The starting design is an 81-residue minibinder that lays its third helix across the target, S-adenosylmethionine decarboxylase proenzyme, with some help from its second helix.

Target sequence: MKLTPEQVVQLHGFNNLTKSLSFNMYDICYTKTKEEREAYLEYIDEQYNAERLTHILKSVSDIIGAHVLNIAKQDYVPQGSSVTLLVSEGPVVEVPTESFAESPGPLPEAVVMQLDKSHITVHTYPEYHPTEGISTFRADIDVSTCGEISPLKALNYLIHSFDTDIMTIDYRVRGFTRDISGQKLFIDHDISSIQNYIPENVRRLYDMIDVNVYQEHIFHTKCKLRQFDLNNYLFGYTKDKLSPEEAEAITDQLQTEMHEIFYGKNMTPADQTSPEKAGTSARFISSK

Starting binder: DIADLIAEIISLLIQLDALLEERGDDDDDDDFFDFLLSFFSGDDDDGSIDDEIQEIVSLIFYLIRQLVRQLSRLRFAQRLQ

Predicted structure:
């Protein structure tokens, strides 16, 4: 049963659980000529430069209840951006000094320093296929927190902040904390899947695959948008400027690229001739 | 295709307006803004947001995002010519 913040189990000392969320999204575009590829990169820089990304990460900080301490941001030449926010966790519950003397957690000064280790980062990677007229944009967002703050609260916002066609979401809880009886808690919330933190209406828009290691509190979800509208992936024109043959060929290239990104595996000729794809994430995990 | 997207968005906005009227008791502005805050916060544990309303708003946001993407790419490419 999930408890409200007011009903959280009373802990002995500070909550030292470490929570990491990685959100990786991909956008894709058909860019036939060198001029179109360069124009798409300029478009991406206009849409997702360091200033725009900083606003997104500040919103993430607000949603999870963290406070921004410092911002470092960079737009790179010729392409790509990075933003790092150093954040503090939400309000620190004051605990009487006497209880710290008996707690298994670190001393108050050490705890304050530990709480300042939280960060939110984004790195972007625009690139293009050397020969096939496909450009991609990837954003990697990482939210690392300590204590009661849940980075999962920002997940829906992140999905809606980008043109998210394909996303990979990783969540991990590390360490332990203790309740007032001294019993170890290796996780302070119920979770069976990252999908539980995505609204059902958003889930309906995506095909999703989970690969979880429950005993280790490691959760992995891959998502690919179900609907395909070619007009979303053209640059500077709509599909009505294409012959049906051209539109079909471009659609096949884009959908192949999307499948490869989603499964994390290049398609072979056998895969391309089969209507049912064999690339499940479970086989990838079992390989090592 | 852009015209179809706009028509679908308008249809969904009309449906949303009807649902908010039906479910709002007497607070029109605060209910809508509270919904937006809850939607973006992702914290709806107590079910304060109606599932039907959340479905419609989520779909509206998705379609607006796709519309903005298509328009932005068209206009940006035209500006460079």
């Amino acid at each position: 049963m999930k408890l409200t913040p007011e009903q959280v189990v009373q802990l002995h000392g500070f909550n030292n659980l470490t929570k990491s969320l990685s959100f990786n999204m991909y956008d894709i575009c058909y860019t036939k000529t060198k001029e179109e590829r360069e124009a798409y990169l300029e478009y991406i820089d206009e849409q997702y430069n360091a200033e725009r990304l900083t606003h997104i990460l500040k919103s993430v900080s607000d949603i999870i209840g963290a406070h921004v301490l410092n911002i470092a941001k960079q737009d790179y030449v010729p392409q790509g951006s990075s933003v790092t926010l150093l954040v503090s966790e939400g309000p620190v519950v004051e605990v009487p000094t006497e209880s710290f003397a008996e707690s298994p957690g670190p001393l108050p000064e050490a705890v304050v320093m530990q709480l300042d280790k939280s960060h939110i980062t984004v790195h972007t990677y625009p690139e293009y296929h050397p020969t096939e007229g496909i450009s991609t944009f990837r954003a990697d967002i990482d939210v690392s927190t300590c204590g009661e703050i849940s980075p999962l609260k920002a997940l829906n916002y992140l999905i809606h902040s980008f043109d998210t066609d394909i996303m990979t979401i990783d969540y991990r809880v590390r360490g332990f904390t203790r309740d007032i009886s001294g019993q170890k808690l290796f996780i302070d919330h119920d979770i069976s899947s990252i999908q539980n933190y995505i609204p059902e209406n958003v889930r309906r828009l995506y095909d999703m695959i989970d690969v979880n290691v429950y005993q280790e509190h490691i959760f992995h979800t891959k998502c690919k948008l179900r609907q395909f509208d070619l007009n979303n992936y053209l640059f500077g024109y709509t599909k009505d400027k294409l012959s049906p043959e051209e539109a079909e060929a471009i659609t096949d290239q884009l959908q192949t690229e999307m499948h490869e990104i989603f499964y994390g595996k290049n398609m072979t000729p056998a895969d391309q001739t089969s209507p049912e794809k064999a690339g499940t994430s479970a086989r990838f995990i079992s390989s090592k | 295709d852009i015209a179809d997207l706009i028509a679908e968005i308008i249809s969904l906005l009309i449906q949303l307006d009807a649902l908010l009227e039906e479910r709002g008791d007497d607070d029109d502005d605060d209910d809508f803004f509270d919904f937006l805050l809850s939607f973006f916060s992702g914290d709806d544990d107590d079910g304060s947001i109606d599932d039907e309303i959340q479905e419609i708003v989520s779909l509206i946001f998705y379609l607006i995002r796709q519309l903005v993407r298509q328009l932005s790419r068209l206009r940006f490419a035209q500006r460079l010519q």

In the third helix, Arg69 and Arg73 reach acidic target residues, while Phe61, Tyr62 and Phe76 supply aromatic packing. The second helix rests Phe40 against the target's Tyr157. All structures and outcomes here are computed, and no affinity is measured. The starting design serves as the current lead until a variant improves on it.

## Two arginines

Problem: The binder's Arg69 forms salt bridges with the target's Asp27, Asp163 and Asp165. Arg73 also pairs with Asp27 and lies against Tyr43 and Phe235. What follows from Arg69→Asn with Arg73→Met?

Solution: A large predicted loss, with no reliable placement of the binder. Removing both positive charges beside an aspartate cluster is the likely cause, though their shares cannot be separated.

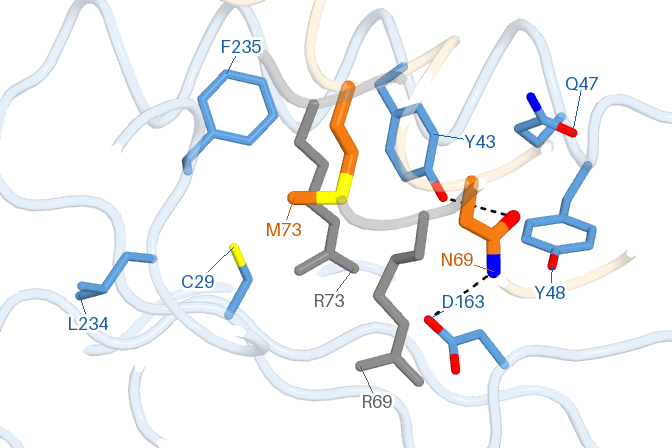
Arg69→Asn and Arg73→Met near the target's Tyr43, Asp163 and Phe235, with old side chains gray, new ones orange and target residues blue. Throughout, dashed lines are the polar contacts of just the one model drawn; only those that persist from model to model count as bonds in the text.

## Positions 43, 65 and 80

Problem: The binder's loop residue Asp43 grazes the target's Lys153. On the third helix, Arg65 brushes His160, Phe162 and their neighbors, and Leu80 rests on Ala39. How do Asp43→Ser, Arg65→Tyr and Leu80→Met fare?

Solution: The variant takes a predicted loss, and its pose is uncertain. A rigid tyrosine ring may fit poorly at 65, but any of the replacements could contribute.

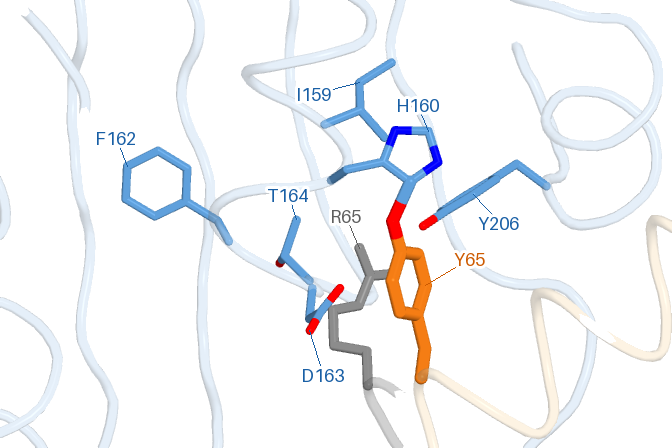
Arg65→Tyr beside the target's His160, Phe162 and Asp163.

## A loop and the helix tip

Problem: The binder's Asp45, in a loop, has no lasting target contact, while Leu80 meets the target's Ala39. What do Asp45→Gln and Leu80→Arg do?

Solution: The prediction is essentially unchanged. Arg80 keeps the Ala39 contact and adds a salt bridge to the target's Glu42. An ion pair at this edge may be too exposed to water to count for much.

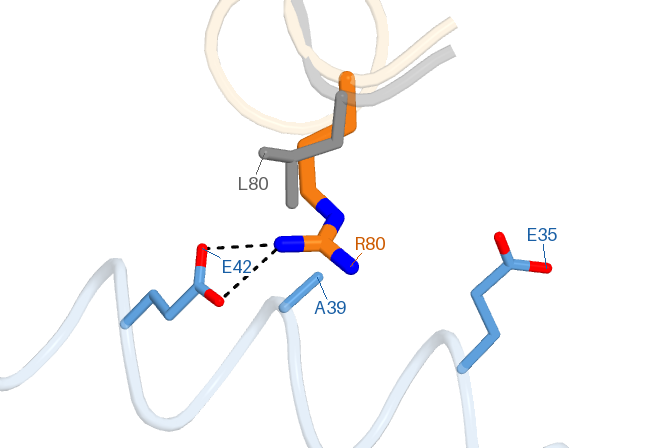
Leu80→Arg with the target's Glu35, Ala39 and Glu42.

## Lysine and tryptophan

Problem: Arg69 serves the target's aspartate cluster, and the binder's Phe76 nestles among Ala39, Glu42, Tyr43 and Phe235. What happens with Arg69→Lys and Phe76→Trp?

Solution: A predicted loss, without a dependable pose. Lysine keeps the charge but offers fewer hydrogen bonds, and tryptophan may crowd the site. Either could matter.

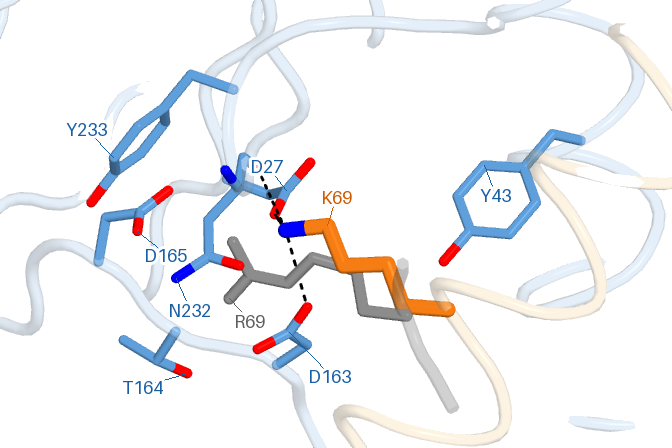
Arg69→Lys near the target's Asp27, Asp163 and Asp165.

## A hydroxyl and a branched chain

Problem: The binder's Phe40 leans on the target's Tyr157, and Arg69 pairs with the aspartates. Where do Phe40→Tyr and Arg69→Ile take the design?

Solution: To a predicted loss, with no settled binding mode. Isoleucine cannot complement the acidic patch, which is a plausible cause, although the added hydroxyl at 40 may also interfere.

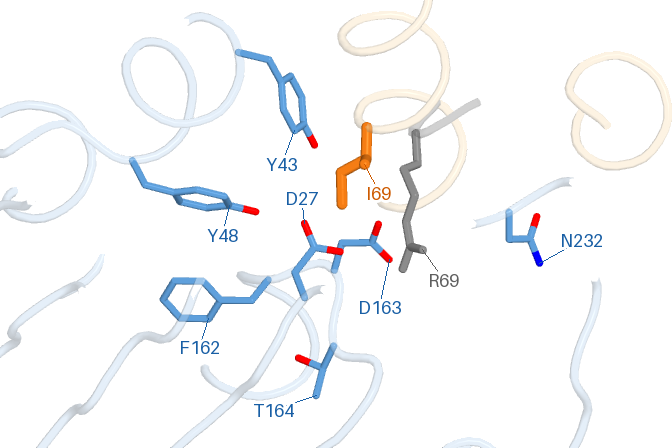
Arg69→Ile near the target's Asp27, Tyr43 and Asp163.

## Positions 1, 51 and 65

Problem: The binder's terminal Asp1 skims the target's Asp229 and Asn231. In the third helix, Asp51 makes no steady contact and Arg65 lightly touches the stretch around His160. What comes of Asp1→Glu, Asp51→Asn and Arg65→Tyr?

Solution: The result is a predicted loss and an uncertain pose. Tyr65 now appears in two losing variants, here with mild, peripheral companions, so suspicion falls on its ring.

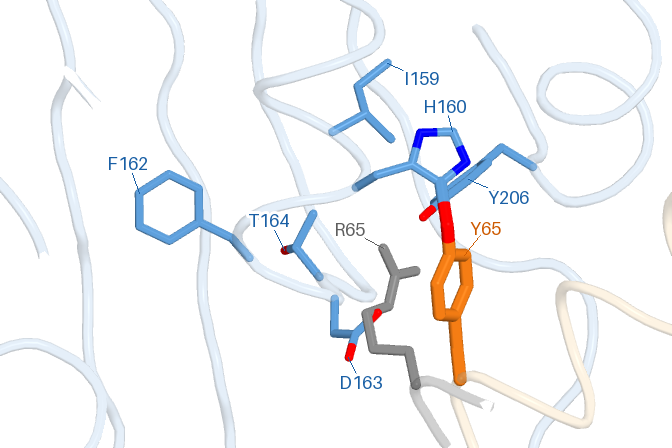
Arg65→Tyr among the target's Ile159, His160, Phe162 and Asp163.

## The end of the third helix

Problem: The binder's Arg79 has no regular target partner, and Leu80 sits against the target's Ala39. Do Arg79→Gln and Leu80→Met matter?

Solution: The variant is predicted to be level with the current lead. Gln79 stays free, and Met80 only grazes Ala39. Methionine seems tolerable here, making it an unlikely cause of the earlier loss.

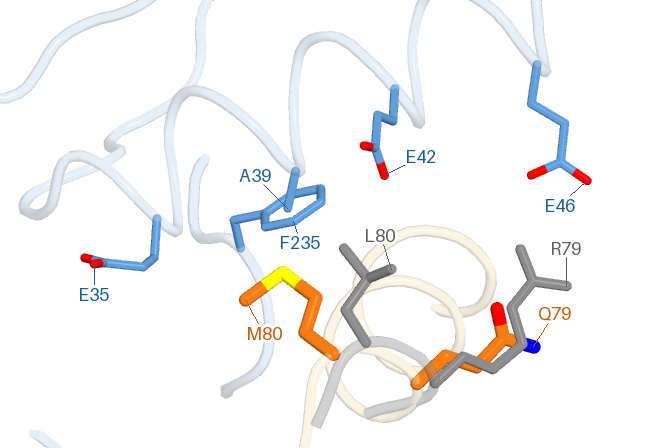
Arg79→Gln and Leu80→Met near the target's Ala39, Glu42 and Glu46.

## Positions 45 and 79

Problem: Neither Asp45 in the binder's loop nor Arg79 near its tip steadily engages the target. What about Asp45→Asn with Arg79→Lys?

Solution: No real change is predicted. Lys79 finds the target's Glu42, but once again a new salt bridge to this residue brings no evident benefit.

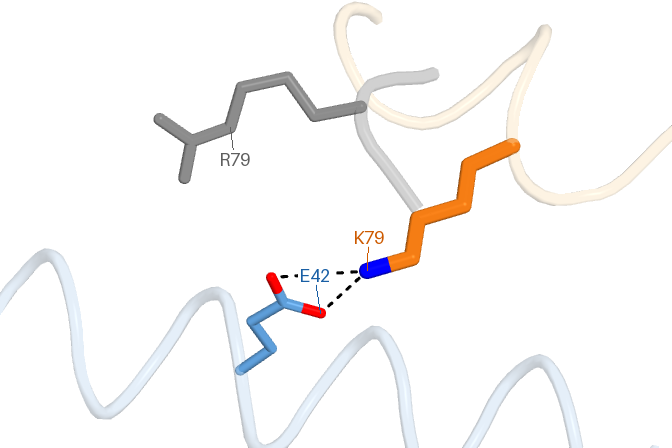
Arg79→Lys beside the target's Glu42, with the old binder overlaid on the new pose.

## Asparagine and lysine

Problem: The binder's Phe40 covers the target's Tyr157, while Arg69 bridges the aspartates. How does Phe40→Asn with Arg69→Lys compare?

Solution: It registers a predicted loss and cannot be placed confidently. A small amide probably makes a poor substitute for aromatic packing, though the lysine may share responsibility.

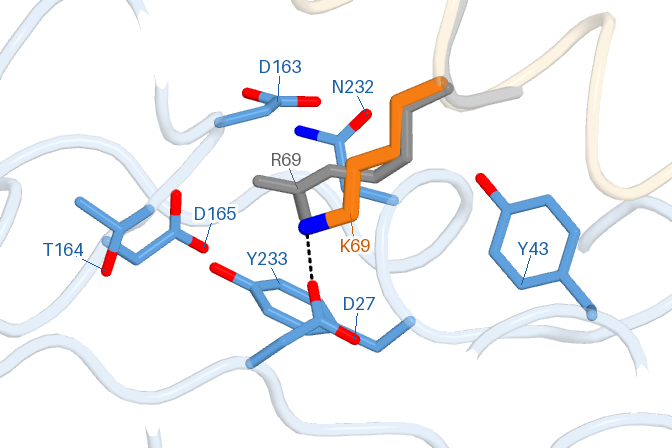
Arg69→Lys with the target's Asp27, Asp163 and Asn232.

## Positions 69 and 79

Problem: Besides its salt bridges, the binder's Arg69 hydrogen-bonds to the backbone of the target's Asn232. Arg79 has no steady partner. What is the effect of Arg69→Lys and Arg79→Leu?

Solution: Another predicted loss, again with a doubtful pose. Since position 79 tolerates other replacements, lysine at 69 looks the likelier cause in these surroundings.

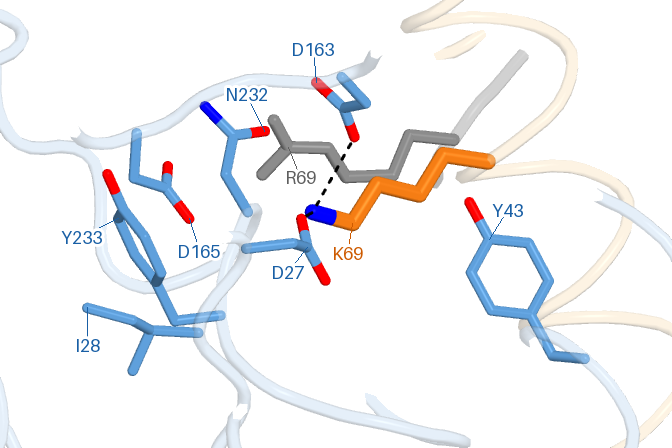
Arg69→Lys near the target's Asp27, Asp165 and Tyr233.

## Tyrosine and lysine

Problem: Gln54, early in the binder's third helix, just reaches the target's Asn201, while Arg69 holds the aspartates and Asn232. What do Gln54→Tyr and Arg69→Lys yield?

Solution: A predicted loss, this time with contacts to inspect. Tyr54 settles on the target's Pro199. Lys69 keeps Asp27 and Asp163 but gives up Asp165 and Asn232, suggesting that in this setting it cannot reproduce arginine's network.

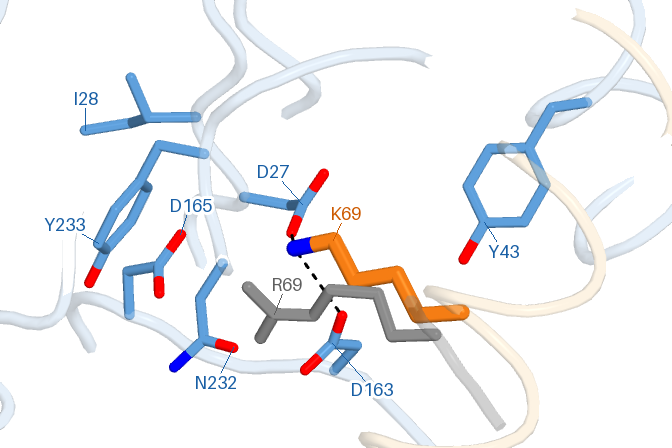
Arg69→Lys facing the target's Asp27, Asp163, Asp165 and Asn232.

## Along one helix face

Problem: The binder's Tyr62 lies on the target's Leu205 and Leu225, Arg65 brushes the His160 region, and Arg69 occupies the acidic patch. What happens with Tyr62→Phe, Arg65→Leu and Arg69→Lys?

Solution: A predicted gain, and this variant becomes the current lead. The pose shifts. Phe62 now meets the target's Ile159, His160 and Leu205, and Leu65 packs against Ser161, Phe162 and Asp163. Lys69 pairs with Asp163 and leans on Tyr43, while the binder's Ser58 gains a hydrogen bond to His160.

Closer nonpolar packing may create a seating that suits lysine, or may simply outweigh its cost. No single replacement can be credited.

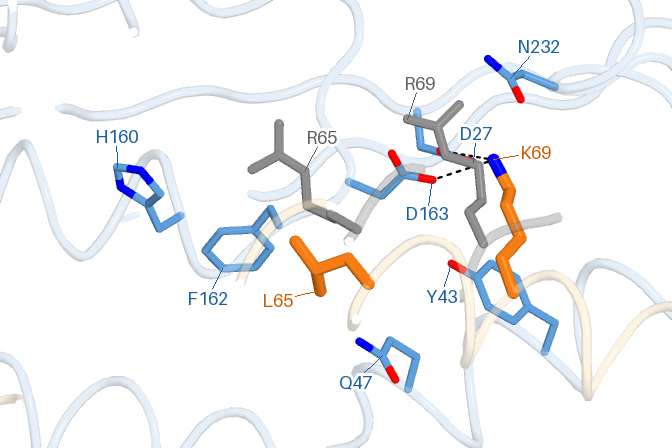
Arg65→Leu and Arg69→Lys with the target's Tyr43, His160, Phe162 and Asp163.

## Positions 37 and 54

Problem: In the new lead, the second helix's Leu37 touches the target's Asp62, and Gln54 rests on Pro199. How do Leu37→Lys and Gln54→Ala perform?

Solution: The prediction holds about steady, and neither is kept. Lys37 forms a salt bridge with Asp62, while Ala54 loses touch with the target. The effects may cancel, or both may be small.

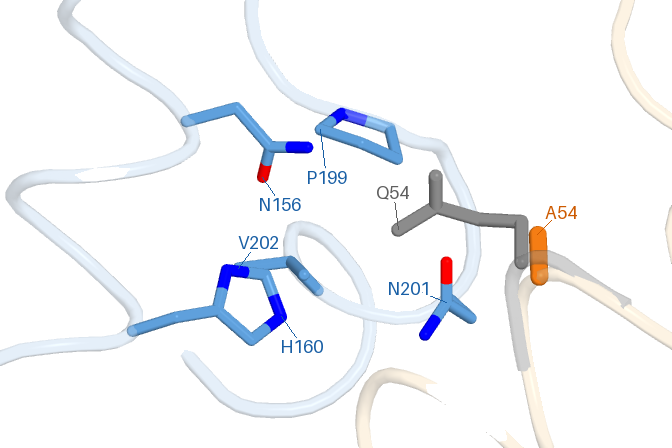
Gln54→Ala near the target's Asn156, Pro199 and Asn201.

## Glutamine and alanine

Problem: On the binder's third helix, Leu59 has no lasting target contact, while Ser72 touches the target's Tyr43 and hydrogen-bonds to Glu46. What follows from Leu59→Gln and Ser72→Ala?

Solution: Both enter the current lead with a predicted gain. Ala72 keeps Tyr43 but gives up the hydrogen bond, and Gln59 merely grazes the target's Lys288. Nearby, the binder's Arg73 and Ala77 gain packing against Asn232 and Gly236. Alanine favors helices and may sit better against the ring, though its contribution is not isolated.

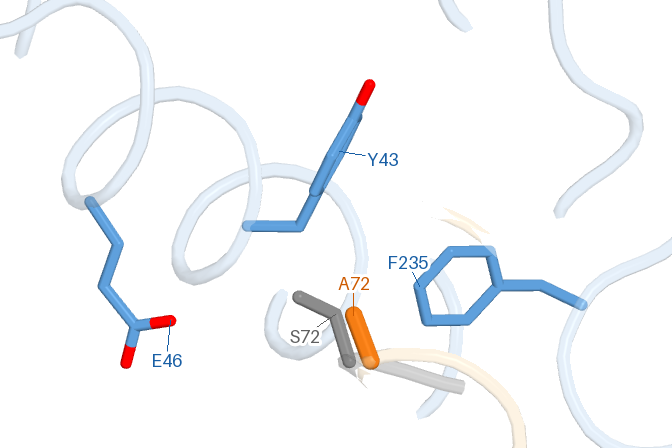
Ser72→Ala beside the target's Tyr43, Glu46 and Phe235.

## The first two helices

Problem: Glu8, on the binder's first helix, has no steady target partner. Ser41, on the second, lightly touches the target's Ile63 and Lys153. What do Glu8→Arg and Ser41→Ala bring?

Solution: A predicted gain carries both forward. Ala41 packs against Ile63, a nonpolar neighbor that plausibly prefers a methyl group to a hydroxyl. The binder's Gln54 gains contacts with Asn156 and Pro199, while Phe62 loses Ile159 and Val202. Arg8 remains unengaged, so contacts cannot explain any part it plays.

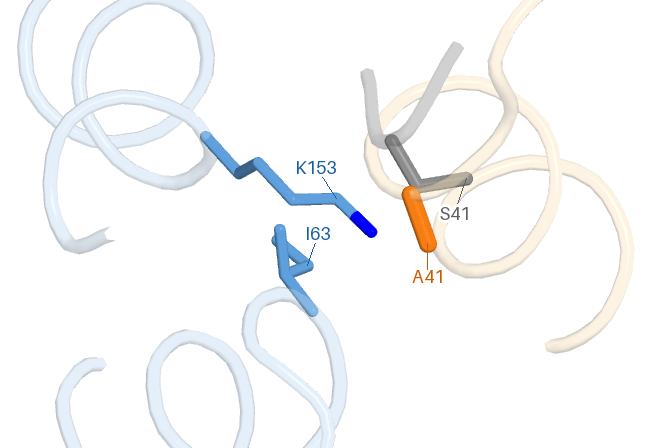
Ser41→Ala with the target's Ile63 and Lys153.

## What this target wants

That last variant is the best overall, with a confidently modelled interface and a large predicted gain over the start. It carries Glu8→Arg, Ser41→Ala, Leu59→Gln, Tyr62→Phe, Arg65→Leu, Arg69→Lys and Ser72→Ala.

Final binder: DIADLIARIISLLIQLDALLEERGDDDDDDDFFDFLLSFFAGDDDDGSIDDEIQEIVSQIFFLILQLVKQLARLRFAQRLQ

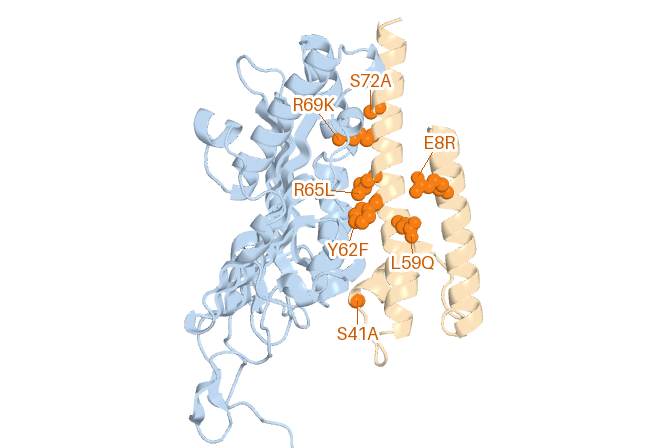
The final complex, with the target pale blue, the binder pale orange and side chains that differ from the start as orange spheres.

The predictions favor a helix with nonpolar packing on both sides of a positive center. On one side, the binder's Phe61, Phe62 and Leu65 cover the target's His160, Leu205 and Phe162. On the other, a small Ala72 meets Tyr43, and Phe76 lies against Ala39 and Phe235. Between them, position 69 supplies a positive charge for Asp27 and Asp163, while Arg73 hydrogen-bonds to the backbone of Asn232 and Leu234. From the second helix, nonpolar Leu37, Phe40 and Ala41 gather around the target's Ile63.

The same predictions argue against neutral residues at 69, tyrosine at 65, and lysine at 69 without the accompanying replacements at 62 and 65. Replacing Phe40 or Phe76 also looks risky, although neither is tested alone. Adding salt bridges at the rim, from positions 37, 79 or 80, brings no predicted gain in these variants.